Redesigning a nanobody against the UPF0102 protein TAGGR_1380

The target, bacterial protein TAGGR_1380: MGRIDTGKEGEKLAIDYLLARGYKILEKNFRTNFGEIDIIAKHGKYIVIIEVKRRISENFGSPEIAVNQRKQEKLKKLALYYLCKLGKDYPVRFDVIAIKDKQIVHIENAFY

The starting nanobody: QVQLVESGGGLVQAGDSLRLSCAASGRTDSIYIMGWFRQAPGKERERVASINWESGSTDYADSVKGRFTISRDNAKRTLYLQMNTLKPEDTAVYYCAALGYSFRRYWGQGTQVTVSS

The predicted pose of the binder on its target:
Amino acid sequence: MGRIDTGKEGEKLAIDYLLARGYKILEKNFRTNFGEIDIIAKHGKYIVIIEVKRRISENFGSPEIAVNQRKQEKLKKLALYYLCKLGKDYPVRFDVIAIKDKQIVHIENAFY
Amino acid sequence: QVQLVESGGGLVQAGDSLRLSCAASGRTDSIYIMGWFRQAPGKERERVASINWESGSTDYADSVKGRFTISRDNAKRTLYLQMNTLKPEDTAVYYCAALGYSFRRYWGQGTQVTVSS
């Protein structure tokens, strides 16, 4: 029984949160030669691309929760790369899970 | 806005080759990646091969590596699948697919490939 390192504790919290809310986890740490997606999940008919934000230092309206435009474009490209392998069509949604002191804020449709 | 038309399917014997074509028309400047999928009776549709439309990077399912080759002719807006050393297990309806930058995917109507032993 090894201990989970600190980086993986945040991802585990996010995964547990999502599972409790009826999400199916499809991929964790989906890596390509041009980037990575933290979590890919399915919820209803949607494929949900999830960015996990850890070590949030502010309580309210934090810019740390926002995904900058460069990262948004990268996540969209990665989502296309993932989708092209699937035999079925799915609508796609981009979410953020922000974690502060083991508390979770889940932002659905964080960007388009 | 993208129309895909497959051709080249047929009935062949094990060990034979076939070449599939897929003509793309419409707003083809919006295509990110194209590929071939197949669906055997009672099975889910599975990816066979894909090609990034701009870069030409290819990817293949393990079951077809070394036997199938995907290629493109951007000037003719046509996708190809060269299928060599065909096996009965390759029997399926083959679909051309295009995935656009808007996350919309387009499918052809499919072409039957039947490989007899």
């Amino acid at each position: 029984m090894g201990r989970i390192d600190t980086g993986k504790e945040g991802e585990k919290l996010a995964i547990d949160y999502l599972l409790a809310r009826g999400y199916k986890i499809l991929e964790k740490n989906f890596r390509t030669n041009f980037g990575e997606i933290d979590i890919i999940a399915k919820h209803g008919k949607y494929i949900v691309i999830i960015e996990v934000k850890r070590r949030i230092s502010e309580n309210f309206g934090s810019p740390e929760i926002a995904v900058n435009q460069r990262k948004q474009e990268k996540l969209k490209k990665l989502a296309l790369y993932y989708l092209c392998k699937l035999g079925k069509d799915y609508p796609v949604r981009f979410d953020v899970i922000a974690i502060k002191d083991k508390q979770i804020v889940h932002i659905e449709n964080a960007f388009y | 806005q993208v129309q895909l038309v497959e051709s080249g399917g047929g009935l062949v014997q094990a060990g034979d080759s076939l070449r599939l074509s897929c003509a793309a028309s419409g707003r083809t400047d919006s295509i990110y990646i194209m590929g071939w999928f197949r669906q055997a009776p009672g099975k889910e549709r599975e990816r066979v091969a894909s090609i990034n439309w701009e870069s030409g990077s290819t990817d293949y399912a393990d079951s077809v590596k070394g036997r199938f080759t995907i290629s493109r002719d951007n000037a003719k807006r046509t996708l190809y699948l060269q299928m060599n050393t065909l096996k009965p297990e390759d029997t399926a309806v083959y679909y051309c697919a295009a995935l656009g930058y808007s996350f919309r995917r387009y499918w052809g109507q499919g072409t039957q490939v039947t490989v007899s032993s």

The site centers on a target helix spanning Lys76 to Lys85, the loop after it, and strand residues Val92 and Phe94. Numbering is sequential along each chain, without antibody conventions. All structures and binding outcomes here are computed, not measured. Every swap is made in the binder's baseline, the best design so far.

1. Problem: In CDR3, Leu99 packs against target Leu80, Leu83 and Cys84, while Phe103 meets Lys76, Ala79, Leu80, Leu83, Val92 and Phe94. Does L99I/F103W change the binder's hold? Solution: Yes, it is predicted to lose hold badly, with no reliable pose. Altered branching or a larger ring may crowd this hydrophobic patch.

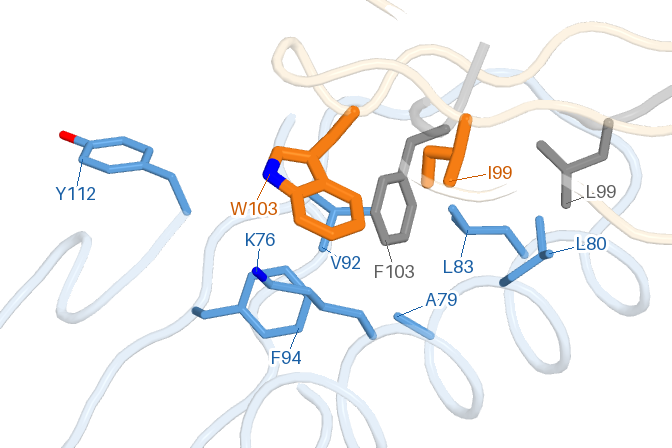
L99I/F103W near target Leu80, Leu83 and Phe94, with old side chains gray, new ones orange and target residues blue. The close-ups each come from a single predicted structure, whose polar contacts are dashed; the text follows the consensus of the predictions, so the two can differ.

2. Problem: CDR3's Arg105 hydrogen-bonds to the target backbone at Leu83, Leu86 and Lys88 and salt-bridges Asp89. Does R105M make the association less stable? Solution: No, predicted stability rises, and this becomes the baseline. Met105 rests on target Gly87 and Asp89, with a backbone hydrogen bond to the latter, and binder Glu54 gains a salt bridge to target Lys77. A flexible, uncharged chain may suit this loop better.

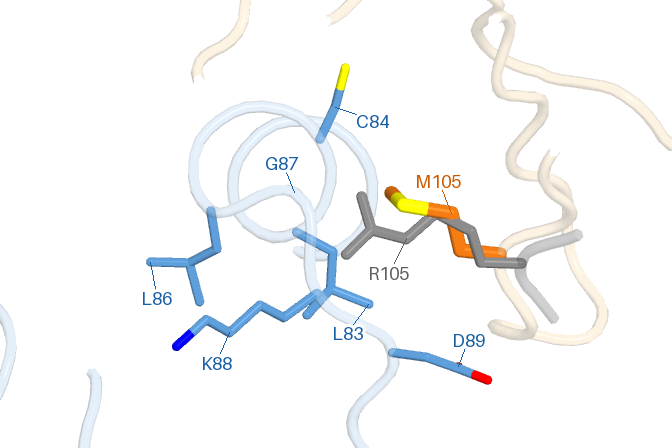
R105M beside target Gly87, Lys88 and Asp89.

3. Problem: Met105 lies against target Gly87 and Asp89. We need a binder at least as good as the baseline; does M105K clear that bar? Solution: No, it falls far short in the prediction, and its placement is uncertain. Lysine may bring charge without arginine's spread of hydrogen bonds.

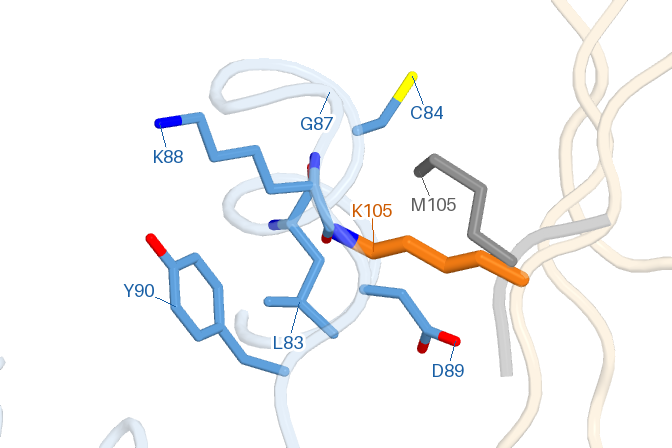
M105K laid onto the baseline's pose, near target Gly87, Lys88 and Asp89.

4. Problem: CDR1's Ile33 touches target Tyr81 and Cys84, and CDR2's Asp59 hydrogen-bonds to Tyr81. Does I33M/D59K bind more tightly? Solution: No, much less tightly in the model, which finds no dependable pose. Reversing a charge near target Lys85 could be costly, but either swap may be responsible.

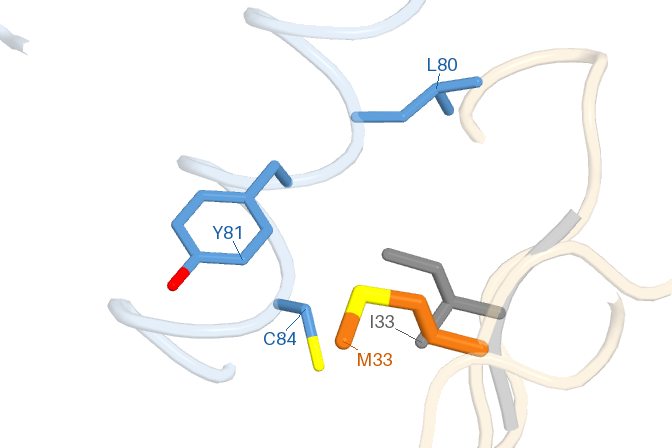
I33M beside target Leu80, Tyr81 and Cys84.

5. Problem: Asp59 bonds to target Tyr81, and Phe103 occupies the patch around Val92 and Phe94. Would D59E/F103Y bind more weakly or more strongly? Solution: Probably neither; predicted binding is roughly equal, and the baseline stays. Glu59 leans on Tyr81, which gains a hydrogen bond from binder Asn52. Tyr103 covers target Leu80, Leu83, Val92 and Phe94, so both swaps seem conservative enough.

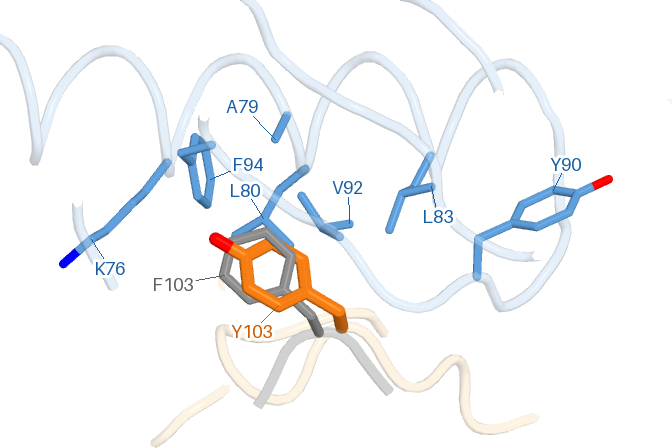
F103Y among target Leu80, Leu83, Val92 and Phe94.

6. Problem: CDR1's Tyr32 sits on target Lys77 and Leu80. Does Y32F alter the hold? Solution: Not really, by prediction. Phe32 keeps both contacts and adds target Tyr81, whose hydrogen bond passes from binder Asp59 to Asn52. The hydroxyl appears dispensable.

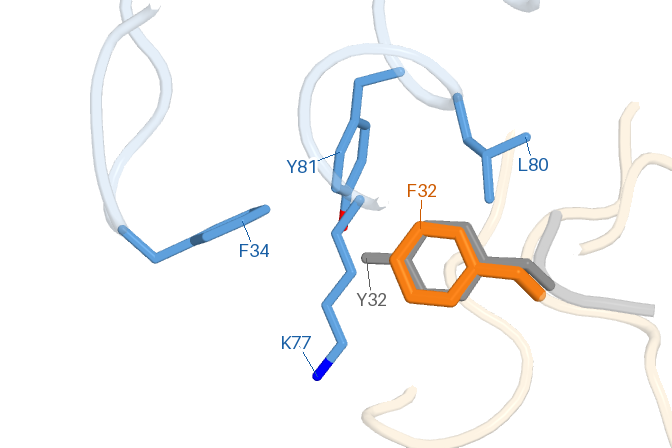
Y32F near target Lys77, Leu80 and Tyr81.

7. Problem: Leu99 contacts target Leu80, Leu83 and Cys84. Does L99V destabilize the association? Solution: No, modelled stability is about the same, and the baseline keeps leucine. Val99 retains only Leu83, suggesting that some packing here can be spared.

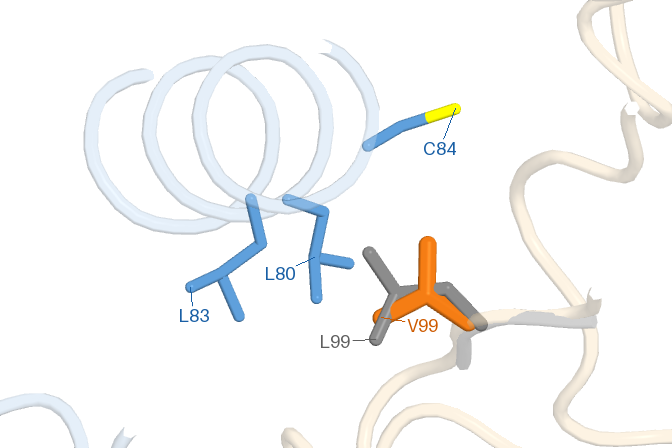
L99V facing target Leu80, Leu83 and Cys84.

8. Problem: Leu99 meets the target helix and Met105 the following loop. Does L99V/M105R at least match the baseline? Solution: No, it is predicted to fall far short, with no trustworthy pose. Valine alone is tolerated, which points to the returning arginine, perhaps aggravated by thinner packing at 99.

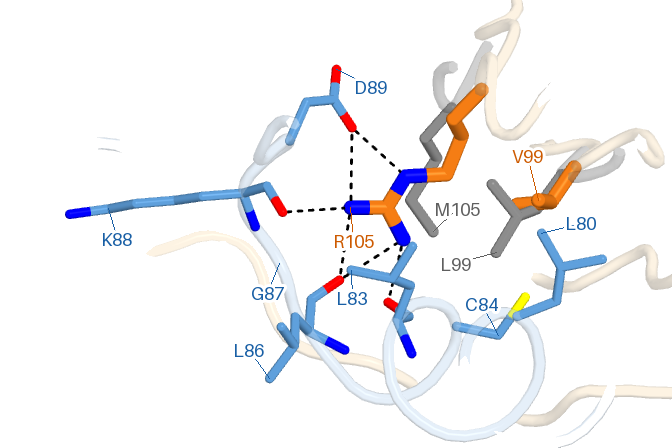
L99V/M105R near target Leu83, Cys84 and Asp89.

9. Problem: Leu99 packs against the target helix, while neighboring Gly100 only grazes target Leu80. Does L99V/G100L bind more tightly? Solution: Yes, predicted binding is tighter, and both swaps enter the baseline. Val99 touches target Leu80 and Cys84, Leu100 still only grazes Leu80, and Glu54's salt bridge disappears. These contacts do not explain the gain; replacing glycine might stiffen CDR3.

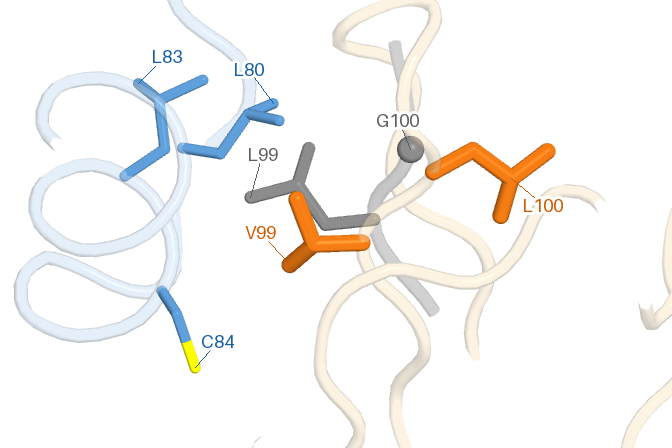
L99V/G100L beside target Leu80, Leu83 and Cys84.

10. Problem: Leu100 skims target Leu80, and Met105 now lies along Gly87, Lys88 and Asp89. Would L100A/M105K bind more weakly or more strongly? Solution: Far more weakly, the model suggests, with no settled pose. Lys105 is the likelier cause, given its effect in variant 3.

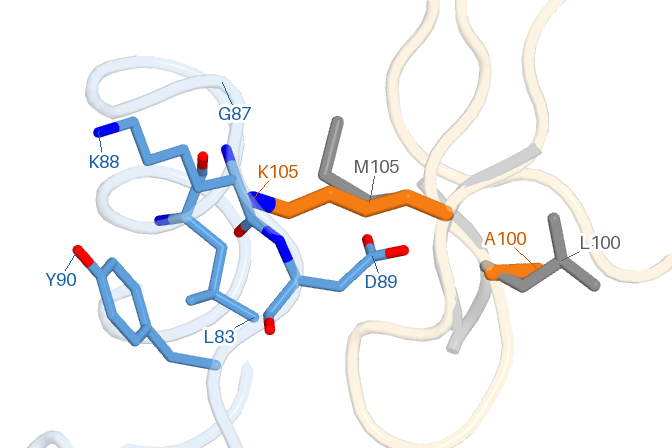
L100A/M105K laid onto the baseline's pose, near target Gly87, Lys88 and Asp89.

11. Problem: Phe103 fills the target's hydrophobic patch, and Met105 lines its loop. Does F103Y/M105A change the hold? Solution: Yes, the predicted hold drops sharply, and no reliable pose emerges. Tyr103 is tolerated in variant 5, so alanine's short reach is suspect, though it is not tested alone.

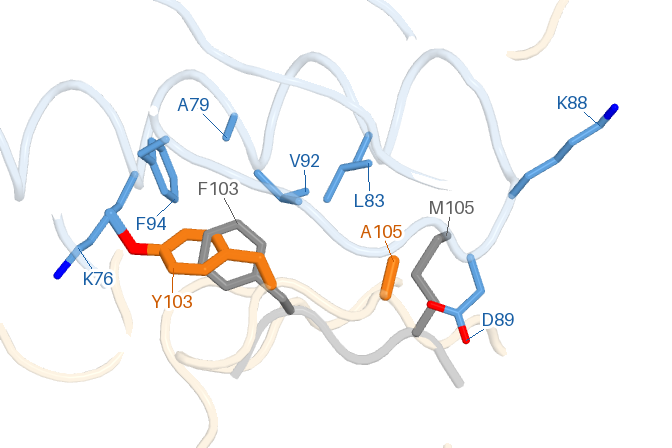
F103Y/M105A near target Asp89, Val92 and Phe94.

12. Problem: Ile33 rests on target Tyr81 and Cys84. Does I33P make the association less stable? Solution: Yes, much less stable by prediction. Pro33 keeps Cys84 but trades Tyr81 for Leu80, while binder Arg47 loses target Cys84 and Asp59 stops packing against Tyr81. Proline may reach too little of the helix or distort CDR1.

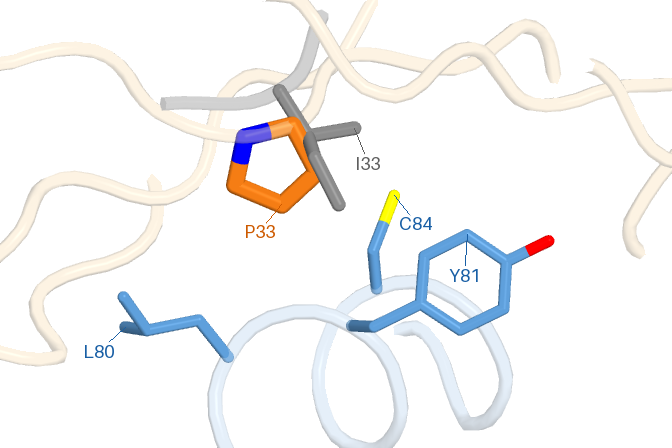
I33P beside target Leu80, Tyr81 and Cys84.

13. Problem: Met105 touches target Gly87, Lys88 and Asp89. With Val99 and Leu100 in place, does M105K clear the baseline's bar? Solution: No, it is computed to fall far short, again without a dependable pose. Nearby target Asp89 apparently does not repay the cost of placing lysine's charge here.

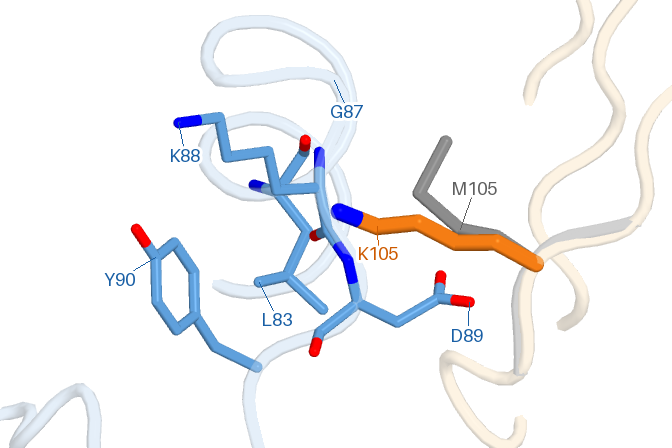
M105K laid onto the baseline's pose, beside target Gly87, Lys88 and Asp89.

14. Problem: Leu100 hardly reaches target Leu80. Does L100S bind more tightly? Solution: No, about as tightly in the model, so leucine stays. Ser100 is equally peripheral, and binder Glu54 regains its salt bridge to target Lys77. Leucine's hydrophobic bulk is therefore unlikely to explain variant 9.

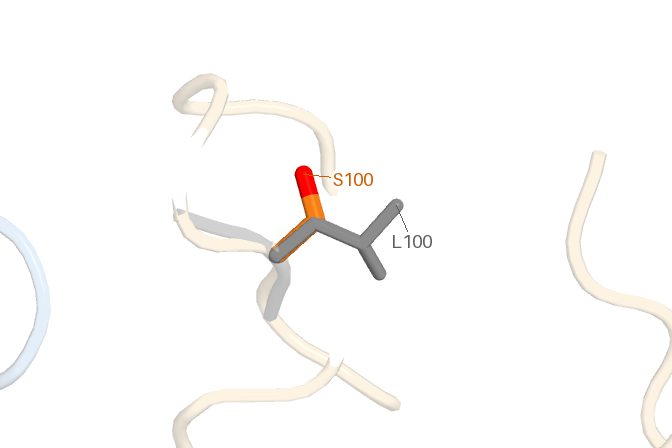
L100S, with no target residue close enough to be drawn.

15. Problem: Tyr32 packs against target Lys77 and Leu80. Would Y32R bind more weakly or more strongly? Solution: Much more weakly, by prediction, with its placement unresolved. Arginine removes the ring and probably sets a positive charge near Lys77.

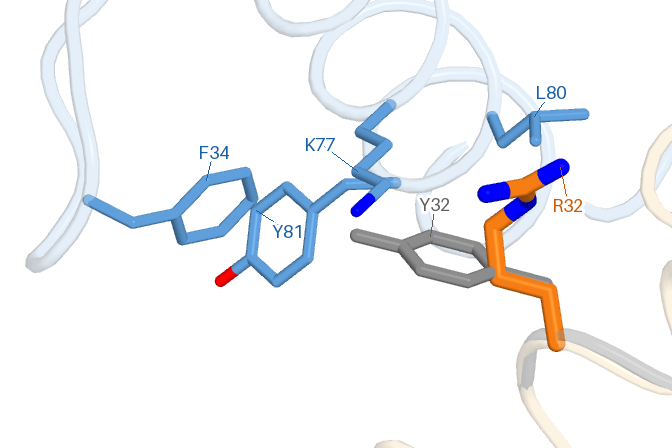
Y32R laid onto the baseline's pose, near target Lys77, Leu80 and Tyr81.

16. Problem: CDR2's Asn52 has no consistent target contact in the baseline. Does N52I change the hold? Solution: Yes, it is predicted to hold on better and becomes the baseline. Ile52 nestles against target Phe34 and Tyr81. Covering these rings with a hydrophobic chain seems to outweigh binder Arg47 leaving target Cys84 and lying close to the like-charged Lys85.

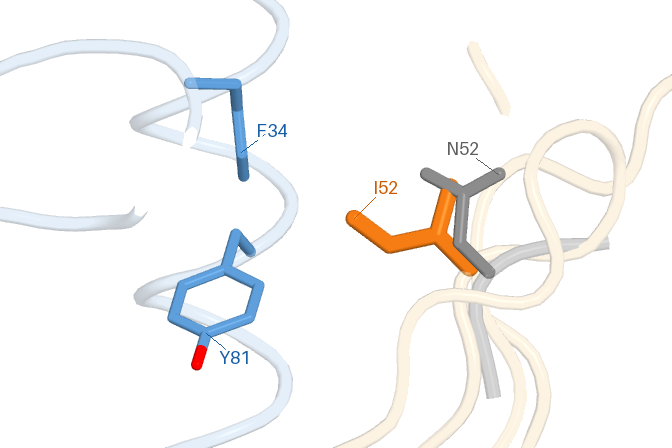
N52I beside target Phe34 and Tyr81.

17. Problem: Phe103 contacts target Lys76, Ala79, Leu80, Leu83, Val92 and Phe94. Does F103R destabilize the association? Solution: No, computed stability is about the same; phenylalanine stays. Arg103 keeps only Leu80 and Phe94. Its long chain may partly replace the ring, though the contacts leave this tolerance largely unexplained.

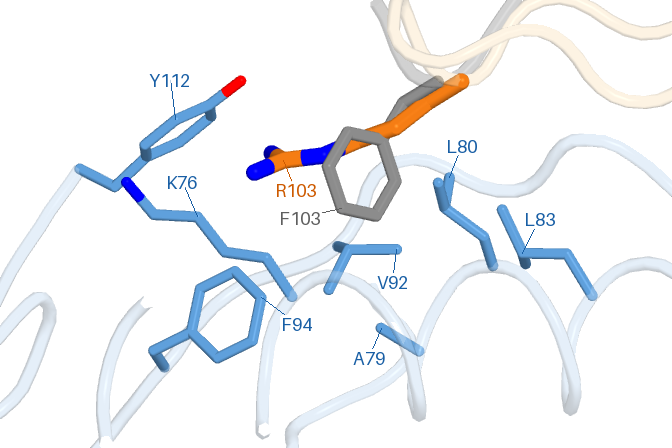
F103R among target Leu80, Val92 and Phe94.

18. Problem: Asp59 hydrogen-bonds to target Tyr81. Does D59E at least match the baseline? Solution: Yes, it roughly matches it in the prediction, and the baseline stays. Glu59 makes the same bond, so either acid appears able to reach.

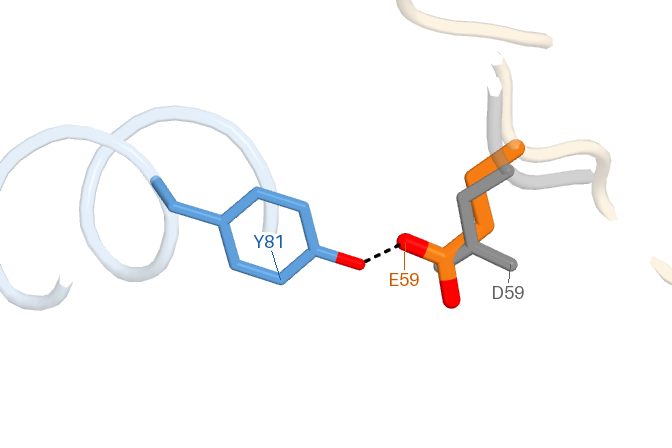
D59E beside target Tyr81.

The best design is variant 16, which carries N52I/L99V/G100L/R105M. It is predicted to bind far better than the starting nanobody, with a confidently modelled interface.

Its sequence: QVQLVESGGGLVQAGDSLRLSCAASGRTDSIYIMGWFRQAPGKERERVASIIWESGSTDYADSVKGRFTISRDNAKRTLYLQMNTLKPEDTAVYYCAAVLYSFRMYWGQGTQVTVSS

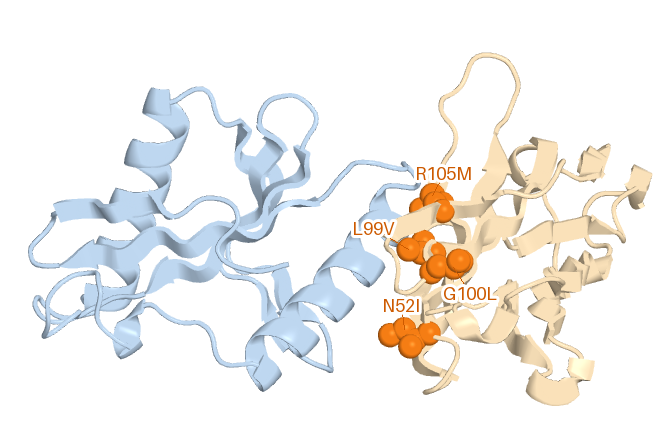
The final complex, with the target pale blue, the binder pale orange and side chains that differ from the start as orange spheres.

The predictions favor hydrophobic cover along the target helix at Leu80, Tyr81 and Cys84, supplied by an aromatic ring at binder position 32, isoleucine at 33 and valine or leucine at 99. They also favor isoleucine at 52 against target Phe34 and Tyr81, and methionine at 105 along the target's Gly87 to Asp89 loop. Either acid serves at binder position 59, beside target Tyr81.

Binder Phe103 spans the patch around target Val92 and Phe94, yet arginine is tolerated there, as is tyrosine in one pairing. Position 100 accepts leucine or serine. The predictions argue against arginine at 32, proline at 33, and lysine or arginine at 105, even with target Asp89 close by. The pairs L99I/F103W, I33M/D59K and F103Y/M105A also fare poorly, although no single swap in them can be blamed with certainty.